Substitutions in a minibinder against bacterial TsaE

The target was the bacterial tRNA threonylcarbamoyladenosine biosynthesis protein TsaE.

Target sequence: MKMTYTQKDLPEMAEKILKNVKSKVILFKGSMGVGKTTLIKELANHLGSQDTASSPTFAIVNEYEIPDDLIYHFDFYRIKDIQEALDLGVEDYLYSGHFVFIEWPEKIESLLPEDAVELYIRMGMDGTRTLTIDI

Starting binder sequence (77 residues): GAEEAVRELLAYLAEVERVADRLTRESLERAIVEFSDYMLAALHEGGTPEQRARKREMFRRFIELQRRVRRLLRAAQ

Structure prediction before any mutation:
């Protein structure tokens, strides 16, 4: 699946992503500043979170309550190595059955569920974003 | 080390909870930043397998803290 979008398209993008992914564990790959966090916040909002626009963010993980479920948003940018992820017990969350949205999943490659959905974002020359999902 | 960091984070959690209904939004937000910095510093300290197991407990309680703080912030609106 491949889609080109701007910020105004985010709500439509979030809906389409959630209708088509086969796993609640989604890996967000792309360069710094490409819009991974912005897309994750839109997905969380679409799932019913009340916290994403006005809530402070915590280091490494943020938990958001949604109707009858949870979202774990991980950002592994600041971990030093995979041993730190093991120390935190991140596998408990990856296999929890809740939504898990992961930025910088490359930091924990060997821990990732095999069925996790990979989502790639790149910036175009005209300021648009192109999203590719391996379904 | 990691034992000291977990103990201090849990003590800070208890203090935030005790006074939360008297805190401004700004004070709650500042406390959240402090928790995050402290947790990250504790994580970067290496340790024995026993100290590493305590980091797992610290992380679980950190996530429980987040849920409670977010609920307090919503109630303060």
């Amino acid at each position: 699946m491949k889609m080109t979008y701007t910020q105004k398209d985010l709500p439509e993008m979030a809906e389409k992503i959630l209708k088509n992914v086969k796993s609640k564990v989604i890996l967000f790959k792309g360069s710094m500043g490409v819009g991974k966090t912005t897309l994750i916040k839109e997905l969380a909002n679409h799932l019913g979170s009340q916290d994403t626009a006005s809530s402070p963010t915590f280091a490494i993980v943020n938990e958001y309550e949604i109707p009858d479920d949870l979202i774990y948003h991980f950002d592994f940018y600041r971990i030093k190595d995979i041993q730190e992820a093991l120390d935190l017990g991140v596998e408990d969350y990856l296999y929890s059955g809740h939504f898990v949205f992961i930025e910088w999943p490359e930091k924990i490659e060997s821990l990732l569920p095999e069925d996790a959905v990979e989502l790639y974002i790149r910036m175009g020359m005209d300021g648009t974003r192109t999203l590719t999902i391996d379904i | 080390g990691a034992e000291e960091a977990v103990r201090e984070l849990l003590a800070y959690l208890a203090e935030v909870e005790r006074v939360a209904d008297r805190l401004t939004r700004e004070s709650l937000e500042r406390a959240i930043v402090e928790f995050s910095d402290y947790m990250l510093a504790a994580l970067h300290e290496g340790g024995t397998p026993e100290q590493r197991a305590r980091k797992r407990e610290m992380f679980r309680r950190f996530i429980e803290l987040q849920r409670r703080v977010r609920r307090l912030l919503r109630a303060a609106q």

All structures and binding outcomes described here came from computation, and none was measured.

(1) S36E+R52L+R67Q, made in the starting binder, was predicted to destabilize binding. In binder helix 2, E36 gained hydrogen bonds to the backbone of target A59 and I60. In helix 3, however, L52 gave up a salt bridge to target D87, and Q67 replaced a salt bridge to target E63 with a hydrogen bond. Binder R56 also lost its polar links to target D87 and D92. Removing positive charge opposite acidic residues may have outweighed the gains, but the substitutions were not separated. The starting binder remained the parent.

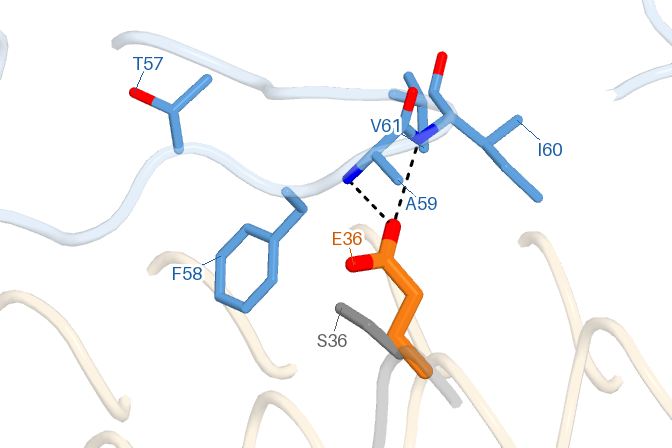
S36E beside target F58, A59 and I60, with the old side chain in gray, the new one in orange and target residues in blue. Only one of the repeated predictions is pictured each time, with dashes for its possible hydrogen bonds; the text counts only contacts that most of the models share.

(2) Swapping in R56K left an equally good predicted binder. This helix 3 lysine, like the arginine, lay against target L88 and G89 and formed a salt bridge with target D92, although a backbone hydrogen bond to target D87 disappeared. Either basic side chain appeared to fit, and the parent was retained.

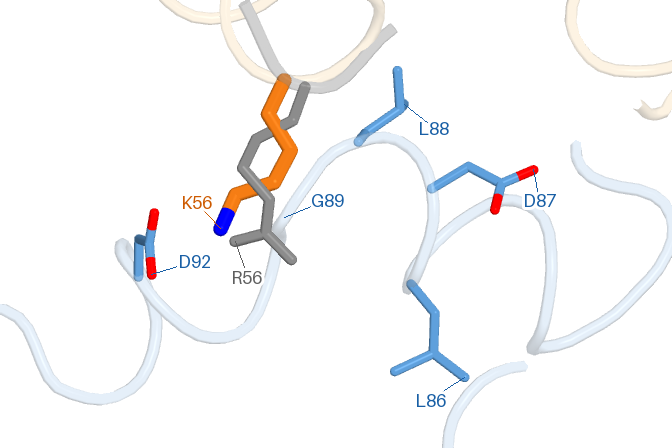
R56K with target D87, L88, G89 and D92.

(3) For L43I, predicted binding was essentially unchanged from the parent. Both side chains rested against target E84 and L88 from binder helix 2, suggesting that this helical patch accepted either shape of aliphatic residue. The substitution was not carried forward.

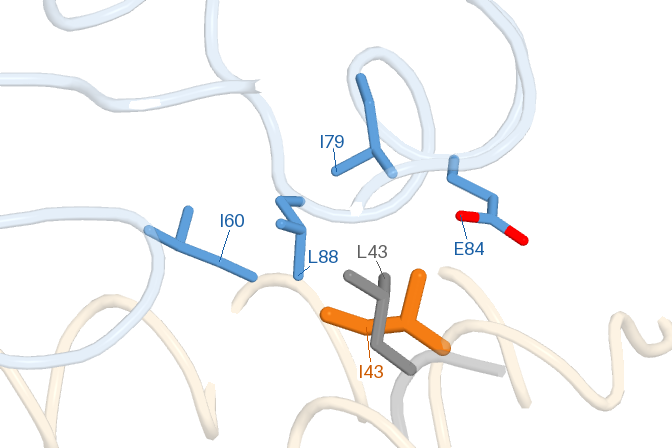
L43I with target I60, I79, E84 and L88.

(4) I32L+D37E+R60K was a predicted improvement. In binder helix 2, L32 kept the contact with target F58, while E37 formed a salt bridge with target R78 where the shorter aspartate had had no lasting partner. Position 60 in helix 3 only grazed target Y93, before and after. Binder V33 gained contacts with target P56 and F58, whereas binder R70 lost its contacts with them. The longer reach of glutamate was a plausible contributor, although no substitution was tested alone. This mutant became the parent.

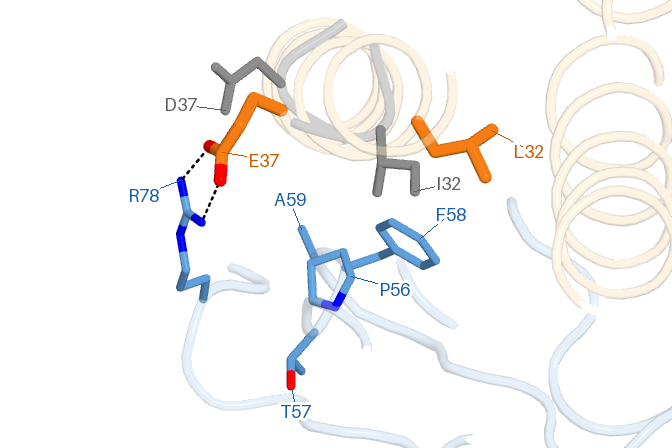
I32L and D37E with target P56, F58, A59 and R78.

(5) The L32F+R52Y+R70F mutant was modelled as binding far more weakly than the parent. F32 met target P56 instead of F58, and Y52 touched target D87 without the former salt bridge. In helix 3, R70 had hydrogen-bonded to target N62 and the E63 backbone; F70 could do neither and lay against target D51, S54 and S55. Binder E29, V33 and S36 also lost contacts with the target P56–F58 loop. The aromatic rings may have disturbed both packing and polar pairing, in unknown shares. The parent was kept.

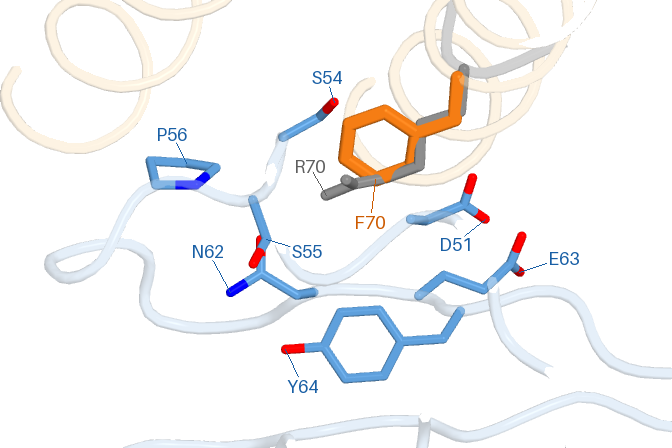
R70F with target D51, S54, S55, N62, E63 and Y64.

(6) According to the model, R25Q probably did not alter affinity. The helix 2 arginine had only brushed target S54 and S55, and the glutamine made no persistent contact. Binder R70 regained its contact with target F58. Position 25 appeared peripheral, and the substitution was not adopted.

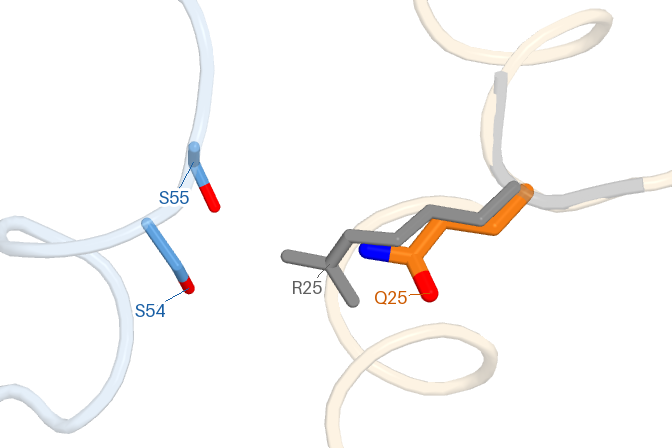
R25Q with target S54 and S55.

(7) R56E was computed to be neutral for binding. The glutamate still lay against target L88 and G89, but the salt bridge to target D92 and the backbone hydrogen bond to target D87 were gone. With arginine, lysine and glutamate all tolerated, charge seemed to matter little here, and the aliphatic stem they share may have sufficed. The parent was unchanged.

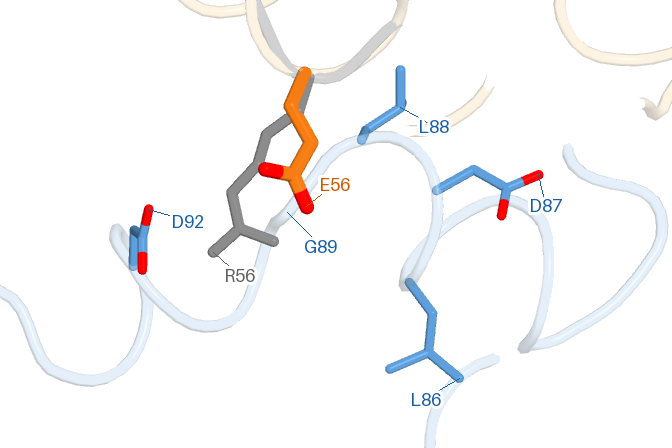
R56E with target D87, L88, G89 and D92.

(8) Introducing Q66K gave a weaker predicted binder. From helix 3, Q66 had hydrogen-bonded to the backbone of target V61 and E63. Lysine kept the V61 bond and the contact with target F58 but lost the E63 bond. Binder F62 and R70 also lost contact with target V61 and Y64, respectively. A glutamine amide can both donate and accept hydrogen bonds, which probably suited this strand better than an amine that only donates. Q66 was retained.

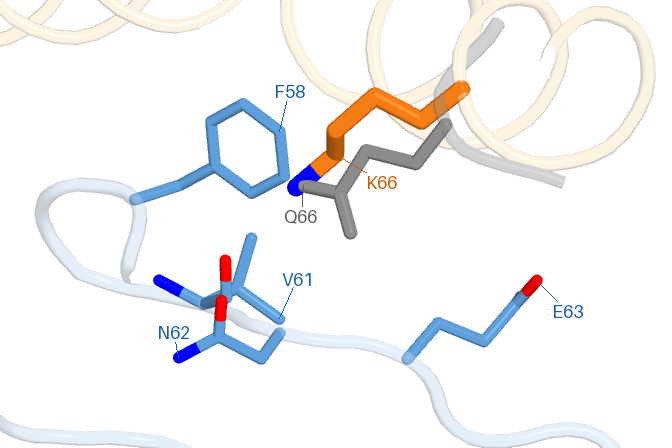
Q66K with target F58, V61, N62 and E63.

(9) With R70L, predicted binding deteriorated relative to the parent. Arginine had lain against target D51 and Y64 and hydrogen-bonded to target N62 and the E63 backbone. Leucine made only glancing contact with target D51, S55 and E63. This single substitution suggested that the site needed a long hydrogen-bond donor, consistent with the loss in mutant 5. R70 was retained.

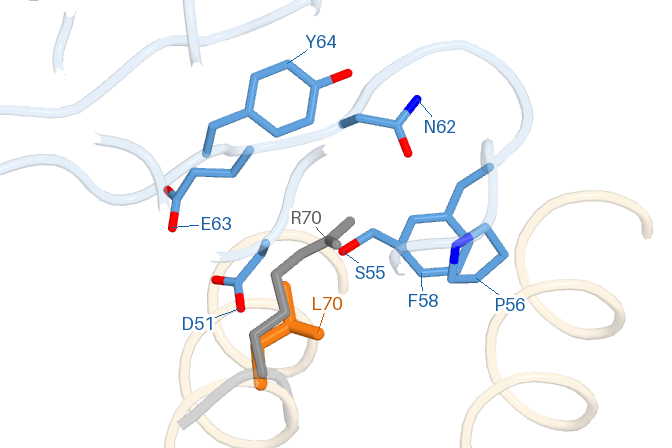
R70L with target D51, S55, N62, E63 and Y64.

(10) H44F+I63G+R70H amounted to a large predicted setback. In helix 2, F44 lost the histidine's hydrogen bond to target E84 and its contact with target K80. In helix 3, glycine removed the side chain that had covered target V61, E63 and Y93, and may also have loosened the helix. H70 hydrogen-bonded to target S55 but no longer to N62 or E63. Binder R56 lost its backbone bond to target D87 as well. Any of the substitutions could have contributed, and none was kept.

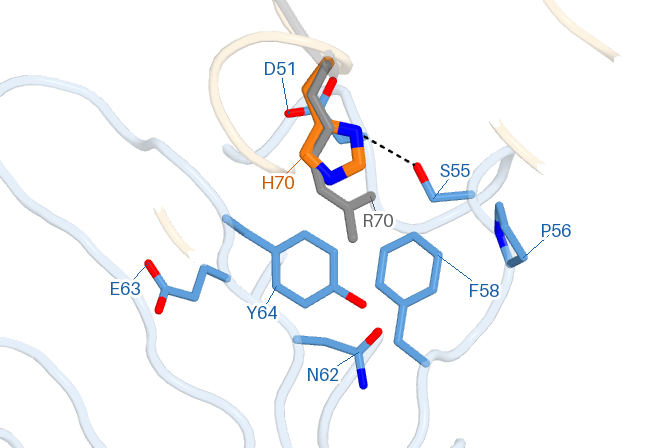
R70H with target D51, S55, N62, E63 and Y64.

(11) For the M58A mutant, modelled binding was stronger than that of the parent. Neither methionine nor alanine at this helix 3 position was in sustained contact with the target. Elsewhere, binder M39 gained a contact with target L88, while binder V33 and S36 lost contacts with target P56 and F58, respectively. These shifts did not clearly explain the gain. The small, helix-favoring alanine may have let the binder's helices settle differently. M58A was carried forward into the new parent.

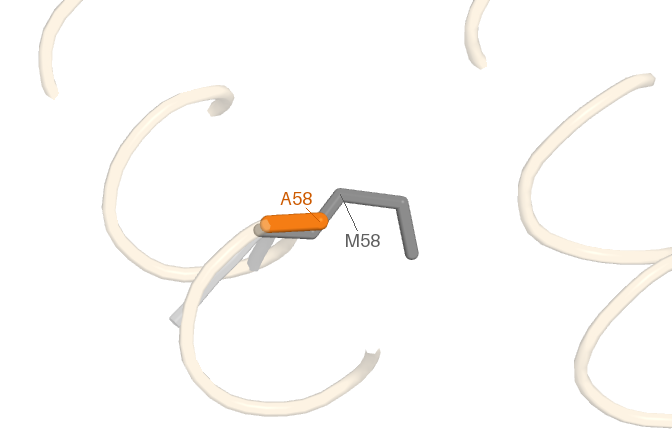
M58A, with no target residue near enough to be drawn.

(12) The model indicated that E8A+R25Q+H44D probably lowered affinity. Binder positions 8, in helix 1, and 25 did not engage the target in either design. D44 formed a salt bridge with target K80, but put a negative charge beside target E84, to which histidine had hydrogen-bonded. Binder M39 lost contact with target I60, while R70 gained contacts with target P56 and F58. Since R25Q had been neutral in an earlier parent, repulsion at position 44 was a reasonable suspect, though an indirect effect of E8A was not excluded. The parent was retained.

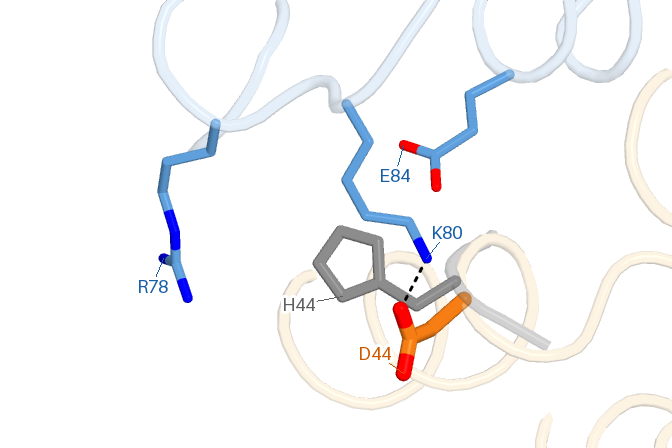
H44D with target R78, K80 and E84.

(13) R56K, now made in the parent carrying M58A, was predicted to be neutral for binding. Lysine preserved the backbone bond to target D87 and the contact with target G89, and added a salt bridge to target D92 that arginine lacked in this parent. As in mutant 7, that bridge seemed to count for little. The substitution was not adopted.

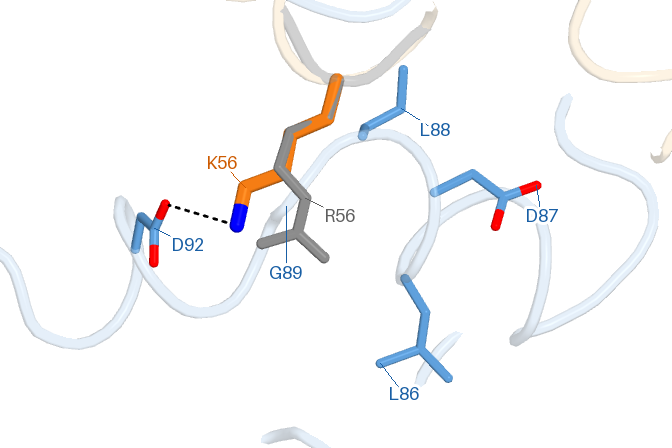
R56K with target D87, G89 and D92.

(14) Swapping in M39Y+F62A+R70P left a weaker predicted binder. In helix 2, Y39 kept the methionine's contacts with target I60 and L88 and also reached target F58. In helix 3, A62 still touched target F58 but lost V61, and P70 abandoned the arginine's hydrogen bonds to target S55, N62 and E63. Binder E29, L32 and V33 shifted from target P56 or F58 to T57. The outcome agreed with the other replacements of R70, and proline may also have strained the helix, but individual effects were unresolved. The parent was kept.

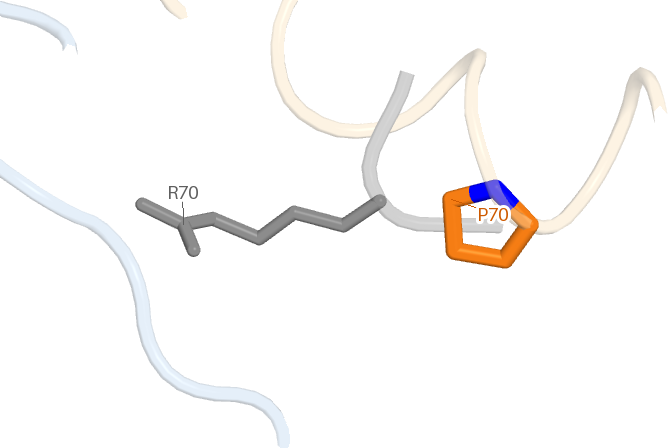
R70P with the parent binder superposed on the mutant's pose, and no target residue near enough to be drawn.

(15) With E29R+L40F+Q66P, predicted binding deteriorated sharply. The complex could not be modelled reliably, so no new contacts could be assigned. In the parent, E29 had touched target P56, L40 had met target I60 and R78, and Q66 had bonded to the backbone of target V61 and E63. Proline cannot make those side-chain hydrogen bonds and tends to break helices, making Q66P a plausible but unproven cause. None of the substitutions was retained.

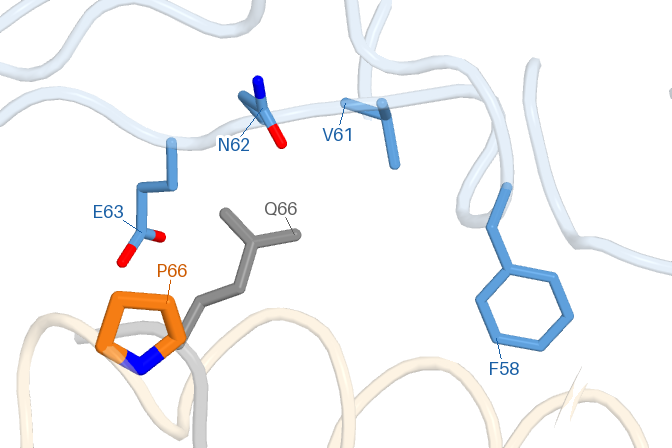
Q66P with target F58, V61, N62 and E63.

(16) L40F+K60R+R74V was a neutral change in the predictions. F40 kept the contacts with target I60 and R78 and added target A59, while R60, like lysine, only skimmed target Y93. In helix 3, V74 gave up salt bridges to target D51 and E65, and binder Q77 gained a hydrogen bond to target D51. Gains and losses may have offset each other. The result also suggested that L40F alone did not account for mutant 15. The parent was unchanged.

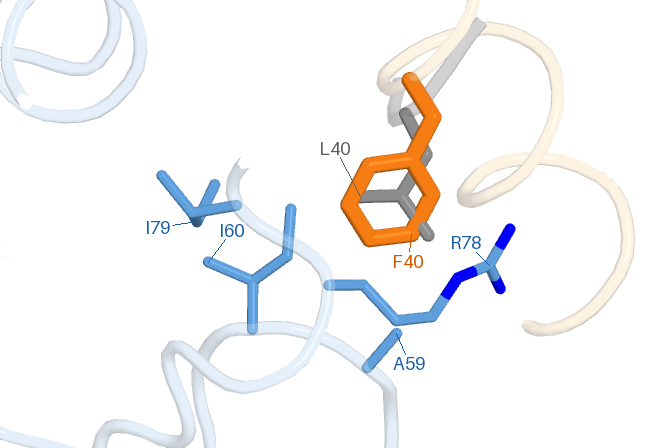
L40F with target A59, I60, R78 and I79.

The best design overall was mutant 11, carrying I32L+D37E+M58A+R60K. It had a confidently modelled interface and was predicted to bind far better than the starting binder.

Final binder sequence: GAEEAVRELLAYLAEVERVADRLTRESLERALVEFSEYMLAALHEGGTPEQRARKREAFKRFIELQRRVRRLLRAAQ

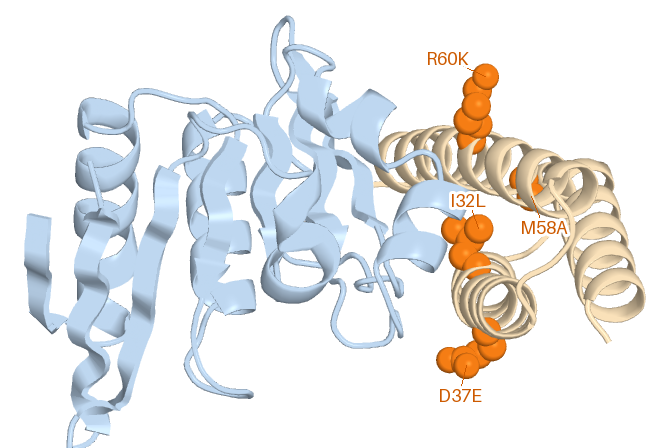
The final complex, with the target in pale blue, the binder in pale orange and side chains that differ from the start as orange spheres.

Overall, the predictions favored a nonpolar center bordered by specific polar contacts. Binder L32, V33, M39, L40, L43, F59, F62 and I63 covered target F58, I60, V61, F74, L88 and Y93, although most were not tested singly. The clearest requirements lay against the target V61–E63 strand: an amide at binder position 66 and a long hydrogen-bond donor, arginine, at position 70.

At the edges, the favored design placed E37 opposite target R78, H44 beside target E84, and basic residues at 52, 55, 67, 71 and 74 opposite target D87, E63, E65 and D51. Evidence for these pairings came only from combined substitutions or the modelled contacts, and R74 was replaceable in one combination. Alanine was preferred to methionine at binder position 58, outside the interface, while positions 25, 43 and 56 tolerated the alternatives tried.

The predictions argued most directly against lysine at 66 and against replacing R70. More tentatively, they disfavored proline or glycine in helix 3, an acid beside target E84, and loss of the positive charge at binder position 52.